# Fitting an antibody to a strand edge and an acidic helix on HicB

This site on the antitoxin HicB from Enterobacteriaceae posed a mixed chemical problem. A strand edge offered backbone hydrogen bonds, while the neighbouring helix presented nonpolar side chains among carboxylates, which are costly to shield from water without a partner. The effects described here came from a structural model, so structures and outcomes alike are plausible predictions that were never measured.

Target sequence: MFFSVGVETPKDDQTAYGITVPAFDCFGFGCVSAADSQAEIPAMAREAILAIVEDMVLSGAYSVDDIHDEGCLTYSDHSNYKHCDSWFLVDVDLTLDMP

Starting antibody Fv: VH: EVQLVESGGGLVQPGGSLRLSCAASGFSFRLRAMNWVRQAPGKGLEWVGEILSKKRSYTTHYAESVKGRFTISRDDSKNSLYLQMNSLKTEDTAVYYCARGERSGGYYLTSNQPNGPWGQGTTVTVSS VL: DIVMTQTPLSLSVTPGQPASISCKSSQSLPELAGRTYLNWVLQKPGQSPQRLIYEASKRSSGVPDRFSGSGSGTDFTLKISRVEAEDVGVYYCMQIGSLLTFGQGTKLEIK

In silico complex, binder last:
Amino acid sequence: MFFSVGVETPKDDQTAYGITVPAFDCFGFGCVSAADSQAEIPAMAREAILAIVEDMVLSGAYSVDDIHDEGCLTYSDHSNYKHCDSWFLVDVDLTLDMP
Amino acid sequence: EVQLVESGGGLVQPGGSLRLSCAASGFSFRLRAMNWVRQAPGKGLEWVGEILSKKRSYTTHYAESVKGRFTISRDDSKNSLYLQMNSLKTEDTAVYYCARGERSGGYYLTSNQPNGPWGQGTTVTVSS
Amino acid sequence: DIVMTQTPLSLSVTPGQPASISCKSSQSLPELAGRTYLNWVLQKPGQSPQRLIYEASKRSSGVPDRFSGSGSGTDFTLKISRVEAEDVGVYYCMQIGSLLTFGQGTKLEIK
């Protein structure tokens, strides 16, 4: 499944990249991550997505089939995400690998 | 549903040792930071320490008041969090709670769902 | 280390009247993606703590709308529009943007 990821570029050398995954906000779930380098952004986004999806499913509140992404253009136009200066898609395998 | 169940509390003399356990269910324990929080009788909540996930090398942080005496560990295969308490002092008398971290090293996961309820706690009494 | 300071430490309120609790941090709380990681927690007598507010202003599911949170930076406020008998307990602000830290607590009692 593809997820839209919004990125906030650091303002200085002391600040990390901000990573926002909007697809969960409609369920009342917040998924935010950070990365120290541009190369780490996809991995950090995937880790956060897997964690919140597992929490949503294990809590019994939602199933994987309830989750969908509205697309980068939709989110980039939204006032809540205007701090994000770039957007990309990540492919995440949501077949739950339950321990 | 998220559940956190603490155990292992009891009465111990100053200078003694005790090991607390926390059994977790209903969330991805292996991916979340975990915390110990305590409350002395008639006092407020006080953070004791945290342990991060395997991906964060199980890094630990401690409150200054317990550093060098307490050790946090976890067993992801058992969904269990532990607190080893050595060189116990009367000031360590408290109810001990485990808590799931919303901050997990590199990311923040929040929700409108009831934050995994704090367990009922386990009581540690340090007295002569 | 971020220090959280609550005022007042004790509050006695007539049922049906409003209540307000202030929480001040020693430095601006971390903000990521426009979110401030500040929680309000209630501990009712004889119970474990329960979260009322997350991200400074968002109510947890099942929390009555008479509870509201506001603030940013260093200044945060919890308001109860009409206090009820079930609201008795100790209220803590709690920051999670760094290592977990709590305010001293505000004990709310009914007159």
């Amino acid at each position: 499944m593809f997820f839209s990821v919004g990125v906030e570029t650091p303002k200085d050398d002391q600040t990390a990249y901000g990573i926002t995954v909007p697809a969960f906000d409609c369920f009342g779930f917040g998924c935010v991550s950070a990365a120290d380098s541009q190369a780490e952004i996809p991995a950090m986004a995937r880790e956060a997505i897997l964690a919140i999806v597992e929490d949503m499913v294990l809590s019994g509140a939602y199933s994987v089939d309830d989750i969908h992404d509205e697309g980068c253009l939709t989110y980039s136009d939204h006032s809540n995400y205007k701090h994000c200066d770039s957007w990309f898609l990540v492919d995440v395998d949501l077949t739950l690998d339950m321990p | 549903e998220v559940q956190l169940v603490e155990s292992g509390g009891g009465l111990v003399q100053p200078g003694g040792s005790l090991r607390l356990s926390c059994a977790a269910s209903g969330f991805s324990f292996r991916l979340r930071a975990m915390n110990w929080v305590r409350q002395a009788p008639g006092k407020g909540l006080e953070w004791v320490g945290e342990i991060l996930s395997k991906k964060r090398s199980y890094t630990t942080h401690y409150a200054e008041s317990v550093k060098g005496r307490f050790t946090i560990s976890r067993d992801d295969s058992k969904n269990s969090l532990y607190l080893q308490m050595n060189s116990l002092k009367t000031e360590d008398t408290a109810v001990y709670y485990c808590a799931r971290g919303e901050r997990s090293g590199g990311y923040y996961l929040t929700s409108n769902q009831p934050n995994g309820p704090w367990g009922q706690g386990t009581t540690v009494t340090v007295s002569s | 280390d971020i220090v959280m300071t609550q005022t007042p430490l004790s509050l006695s309120v007539t049922p049906g009247q409003p209540a307000s609790i202030s929480c001040k941090s020693s430095q601006s709380l971390p903000e990521l993606a426009g979110r401030t990681y500040l929680n309000w927690v209630l501990q009712k007598p004889g119970q474990s703590p329960q979260r009322l507010i997350y991200e400074a202003s968002k109510r947890s599911s099942g929390v009555p709308d008479r509870f509201s949170g506001s603030g940013s930076g260093t200044d945060f406020t919890l308001k109860i529009s009409r206090v009820e008998a079930e609201d008795v307990g100790v209220y803590y602000c709690m920051q999670i943007g760094s290592l977990l830290t709590f305010g001293q607590g505000t004990k709310l009692e009914i007159k």

Numbering is sequential along each chain and follows no antibody scheme. Antibody residues are marked VH or VL, and unmarked residues belong to HicB.

## CDR-H3 beside the strand and helix

The first swap was VH Tyr107Ile, at a tyrosine that lay against Ser33, Glu47, Ala48 and Ala51. Predicted binding improved, and this became the working design. Isoleucine kept the Glu47 and Ala48 contacts, while VH Tyr108 settled against Val32 and VL Leu32 against Ala34. The smaller side chain may have let its neighbours sit closer to the strand.

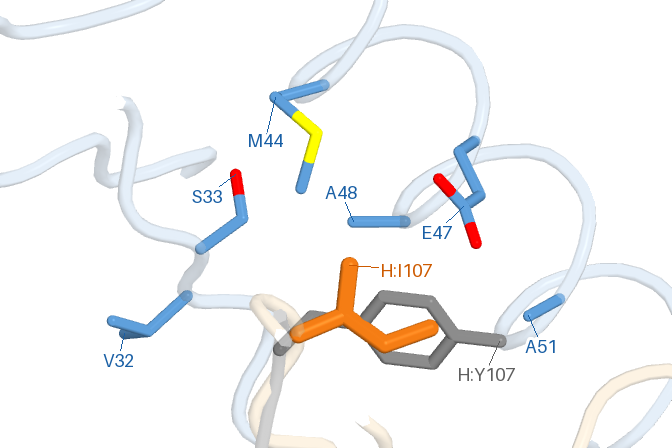
VH Tyr107Ile, with the old side chain in gray, the new one in orange, and target residues including Ser33, Glu47, Ala48 and Ala51 in blue. Each close-up shows one of several predicted models, with close polar atoms joined by dashes; the description keeps to bonds found in a majority of the models.

Next came VH Gly106Lys with VH Gln113Asp. The glycine had paired its backbone with that of Ala34, and the glutamine had rested on Phe29. This variant was predicted to bind better, and both swaps were kept. The lysine preserved the backbone bond, packed against Ala34 and formed a salt bridge with Asp36, while the aspartate made no lasting contact. VH Ile107 also reached Met44. The new charge pair was a plausible source of the gain, although neither swap was tested alone.

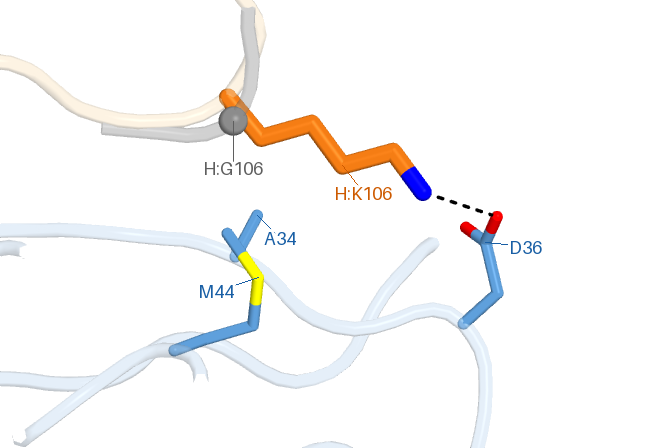
VH Gly106Lys beside target Ala34, Asp36 and Met44.

## The charged rim and neighbouring loops

VH Arg56His replaced a CDR-H2 arginine that formed a salt bridge with Glu47. Predicted affinity was lower, so the arginine stayed. Histidine, shorter and mostly neutral, found no stable partner, probably lacking both reach and charge. VH Lys55 paired with Glu47 instead, apparently without making up the loss.

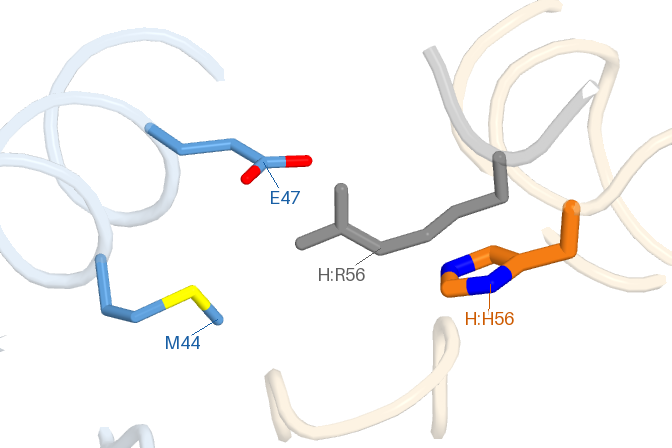
VH Arg56His near target Met44 and Glu47.

VH Arg32Met was combined with VL Ala33Leu. The arginine had formed a salt bridge with Asp55, while the alanine touched Val32 and hydrogen-bonded to His83 through its backbone. Predicted binding was sharply reduced, and the pair was dropped. The antibody could not be placed reliably, leaving no contacts to interpret. A lost charge pair or crowding by leucine could each have contributed.

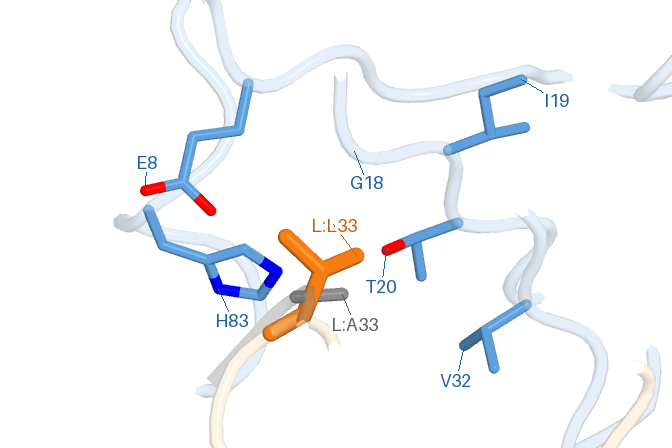
VL Ala33Leu with target Glu8, Thr20, Val32 and His83.

Another variant joined VH Lys106His to VH Thr110Met. The lysine had engaged Ala34 and Asp36, and the threonine shared a backbone hydrogen bond with Gly30. It was predicted to bind far worse than the working design. Both positions kept their backbone pairing and histidine touched Ser33 and Met44, but the Asp36 salt bridge disappeared and VH Ile107 lost Ser33 and Met44. Those losses may have mattered, though the two swaps could not be separated.

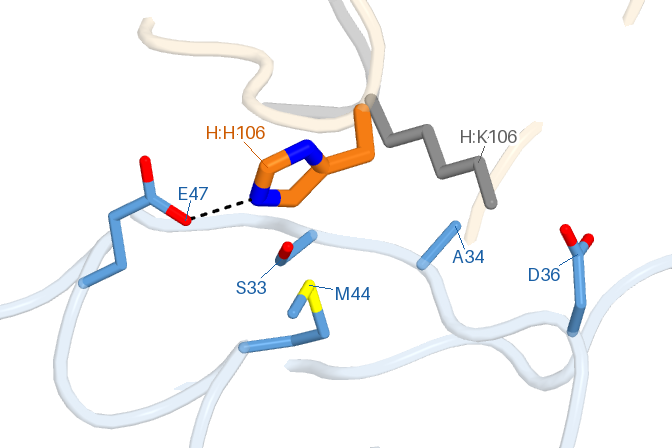
VH Lys106His among target Ser33, Ala34, Asp36 and Met44.

VH Ser28Trp came with VH Thr110Leu. The CDR-H1 serine had hydrogen-bonded to Glu54 and, through its backbone, to Asp55, while the threonine paired with Gly30. Predicted affinity was much lower, and neither swap was kept. No dependable binding arrangement emerged, so crowding of the helix by tryptophan remained only a guess.

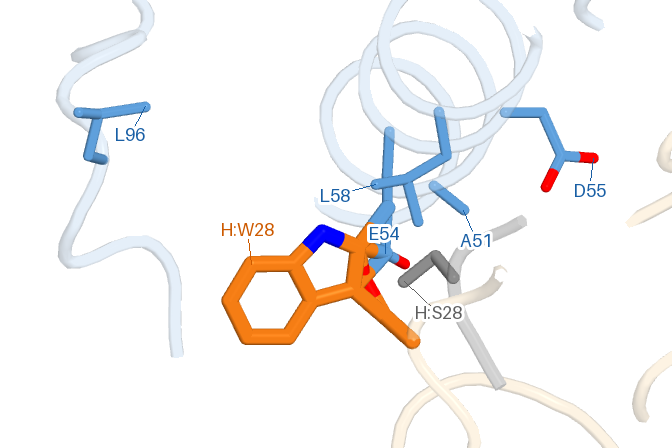
VH Ser28Trp with target Glu54, Asp55, Leu58 and Leu96.

## The groove between strand and helix

VH Leu109Ser changed a leucine nestled against Cys31, Ala48, Ala51 and Ile52. Predicted binding was greatly reduced. Serine only grazed Gly30 and Ile52, suggesting that a small polar group left this nonpolar patch poorly covered.

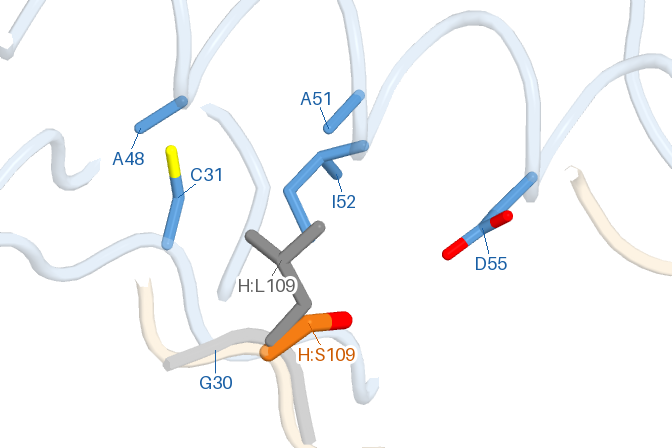
VH Leu109Ser facing target Cys31, Ala48, Ala51 and Ile52.

VH Leu109Met put a flexible, nonpolar side chain on the same patch. The variant was predicted to bind worse than the working design. Methionine held Ala51 and Ile52 but lost Cys31 and Ala48, so leucine's branched shape probably counted alongside its hydrophobicity.

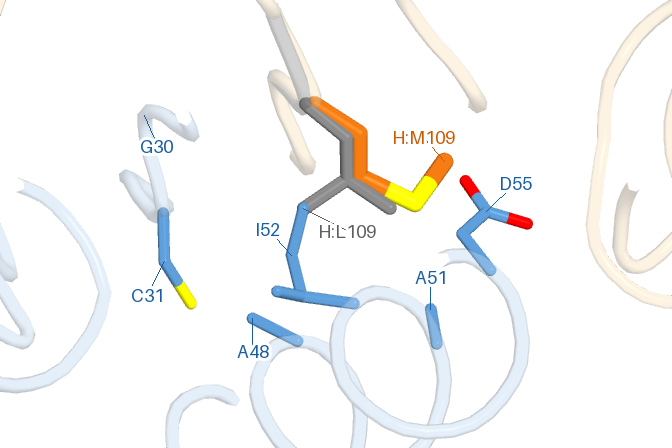
VH Leu109Met with target Cys31, Ala48, Ala51 and Ile52.

VH Leu109Ala trimmed that strand-to-helix contact residue to a methyl side chain. Predicted affinity came out far lower. Alanine packed only against Ile52 and was likely too short to span the groove. The working design kept its leucine.

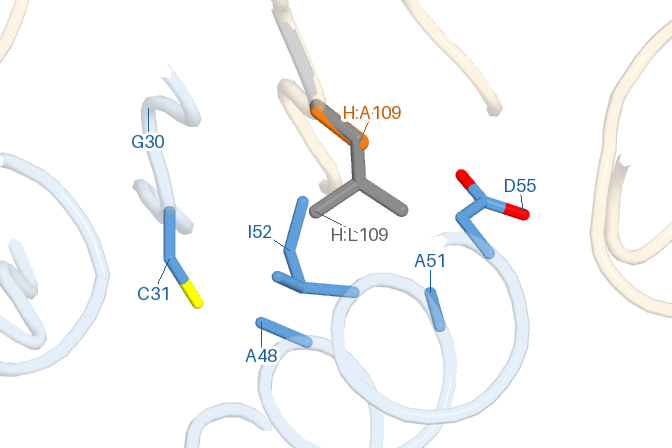
VH Leu109Ala beside target Cys31, Ala48, Ala51 and Ile52.

## Along CDR-H3 and its flanks

VH Thr110Met was then paired with VL Tyr37Lys. The threonine had bonded to the Gly30 backbone, and the tyrosine only brushed Val32. Predicted binding was strongly reduced, and both were discarded. Methionine touched Gly30 without the hydrogen bond, the lysine had no consistent partner, and VH Lys55 took over the Glu47 salt bridge from VH Arg56. Disturbed strand pairing was one possible cause, but either swap could have been responsible.

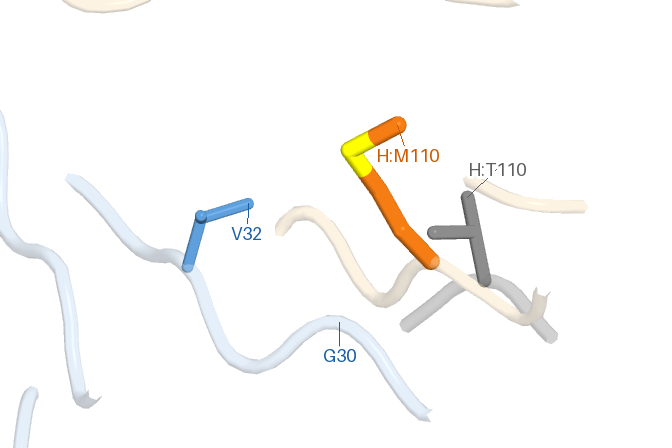
VH Thr110Met alongside target Gly30 and Val32.

VH Gly26Lys and VH Asn112Lys were introduced together. The glycine had made a backbone hydrogen bond with Ser59, and the asparagine had packed against Gly28 and paired with its backbone. Predicted affinity was higher, and both entered the working design. VH Lys112 retained the Gly28 contacts, whereas VH Lys26 merely skimmed Asp55, Leu58 and Ser59. Elsewhere, VH Arg56 gained packing with Met44 and VH Tyr108 with Val32. Neither lysine formed a salt bridge, so the contacts did not clearly explain the gain. Longer-range attraction to the acidic surface may have helped.

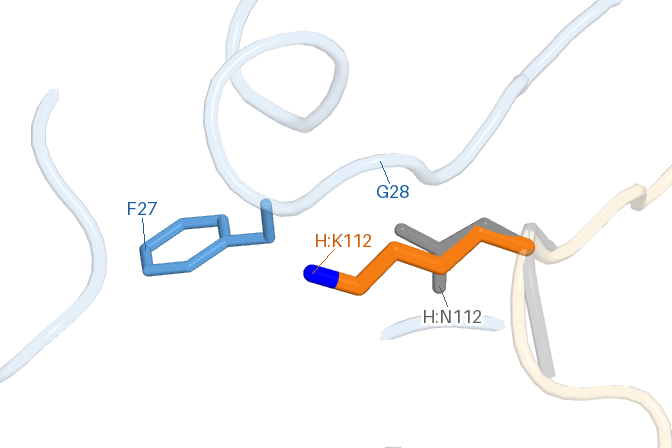
VH Asn112Lys next to target Phe27 and Gly28.

VH Leu109Gln placed an amide where leucine now touched Cys31, Ala51 and Ile52. This variant was predicted to bind much worse and was set aside. Glutamine hydrogen-bonded to Asp55 and the Ala51 backbone but lost Cys31 and Ile52. The new bonds probably could not repay the lost packing and the cost of removing water from an amide.

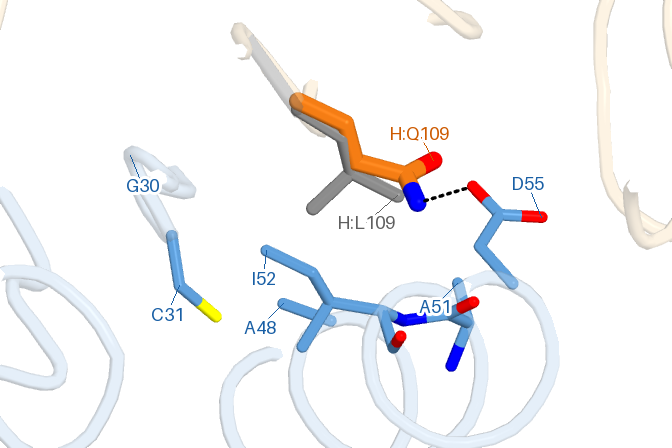
VH Leu109Gln among target Cys31, Ala51, Ile52 and Asp55.

## The acidic face of the helix

VH Arg56Lys exchanged the arginine that contacted Met44 and paired with Glu47. Predicted binding was essentially unchanged, and the working design retained arginine. Lysine preserved the salt bridge without the Met44 contact. Taken with the histidine result, this suggested that a positive charge within reach of Glu47 was what mattered.

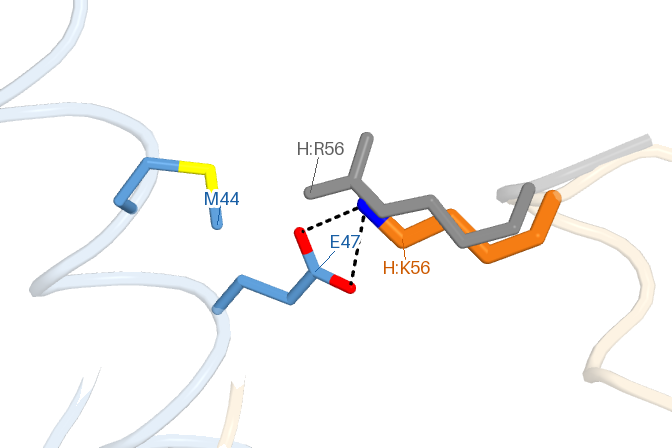
VH Arg56Lys beside target Met44 and Glu47.

VH Ser28His altered the serine that hydrogen-bonded to Glu54 and Asp55. Much lower predicted affinity ruled it out. Histidine stayed in contact with Glu54 and reached Leu96 and Asp97, but VH Arg30 lost its salt bridge to Glu54 and VH Leu31 came away from Ala51. The ring seemed to gain its contacts at its neighbours' expense.

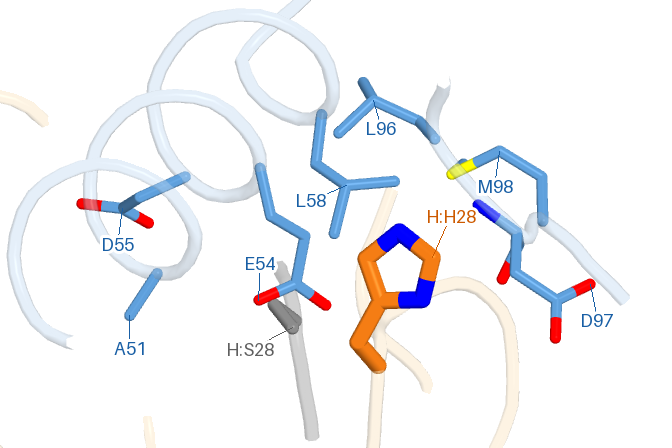
VH Ser28His near target Glu54, Asp55, Leu96 and Asp97.

VH Ser28Gly with VH Thr110Asp removed the hydroxyl beside Glu54 and put an acid at the position paired with Gly30. Predicted binding was reduced, so neither was adopted. The backbone bonds to Asp55 and Gly30 survived, but glycine did not contact Glu54, and VH Tyr108 and VL Ala33 lost their packing with Val32. Either the missing hydroxyl or extra negative charge near an acidic target could have contributed.

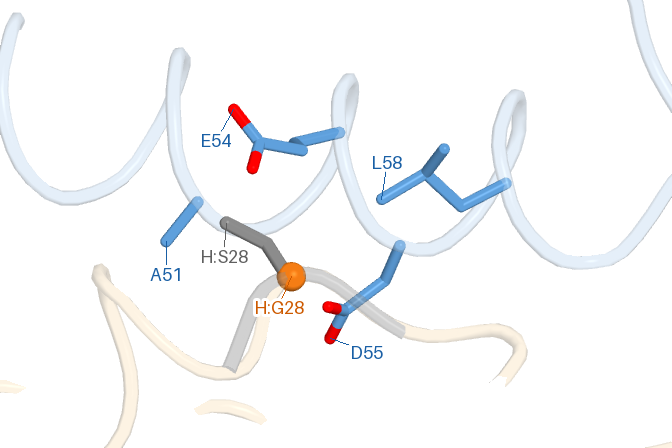
VH Ser28Gly with target Ala51, Glu54, Asp55 and Leu58.

## The whole interface

The best design carried VH Gly26Lys, VH Gly106Lys, VH Tyr107Ile, VH Asn112Lys and VH Gln113Asp, with VL unchanged. It was predicted to bind far better than the starting antibody, and its interface was modelled with confidence.

Final sequence: VH: EVQLVESGGGLVQPGGSLRLSCAASKFSFRLRAMNWVRQAPGKGLEWVGEILSKKRSYTTHYAESVKGRFTISRDDSKNSLYLQMNSLKTEDTAVYYCARGERSGKIYLTSKDPNGPWGQGTTVTVSS VL: DIVMTQTPLSLSVTPGQPASISCKSSQSLPELAGRTYLNWVLQKPGQSPQRLIYEASKRSSGVPDRFSGSGSGTDFTLKISRVEAEDVGVYYCMQIGSLLTFGQGTKLEIK

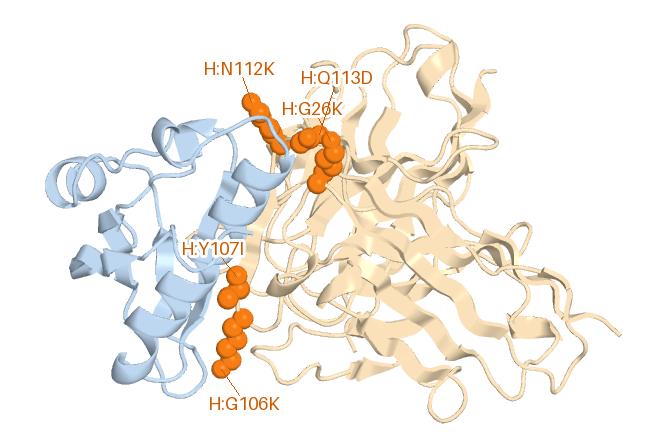
The final complex, with HicB in pale blue, the antibody in pale orange, and side chains that differ from the start as orange spheres.

The predictions favored a CDR-H3 that paired with the target backbone, through VH positions 106, 108, 110 and 112 opposite Ala34, Val32, Gly30 and Gly28. Against the helix, they preferred isoleucine to tyrosine at VH 107, and leucine to every smaller, polar or unbranched replacement tried at VH 109. VL Leu32 and VL Ala33 covered Val32.

Around that core, the favored design met acids with long cationic side chains: VH Lys106 at Asp36, VH Arg30 at Glu54, VH Arg32 at Asp55, VL Arg35 at Asp25, and VH Arg56, where lysine also served, at Glu47. Small, hydrogen-bonding serine fared best at VH 28. The predictions argued against adding bulk there, giving up salt bridges, or trading groove packing for polar contacts. Keeping VH Thr110 also looked prudent, since every variant that replaced it was predicted to bind worse, although each carried a second swap.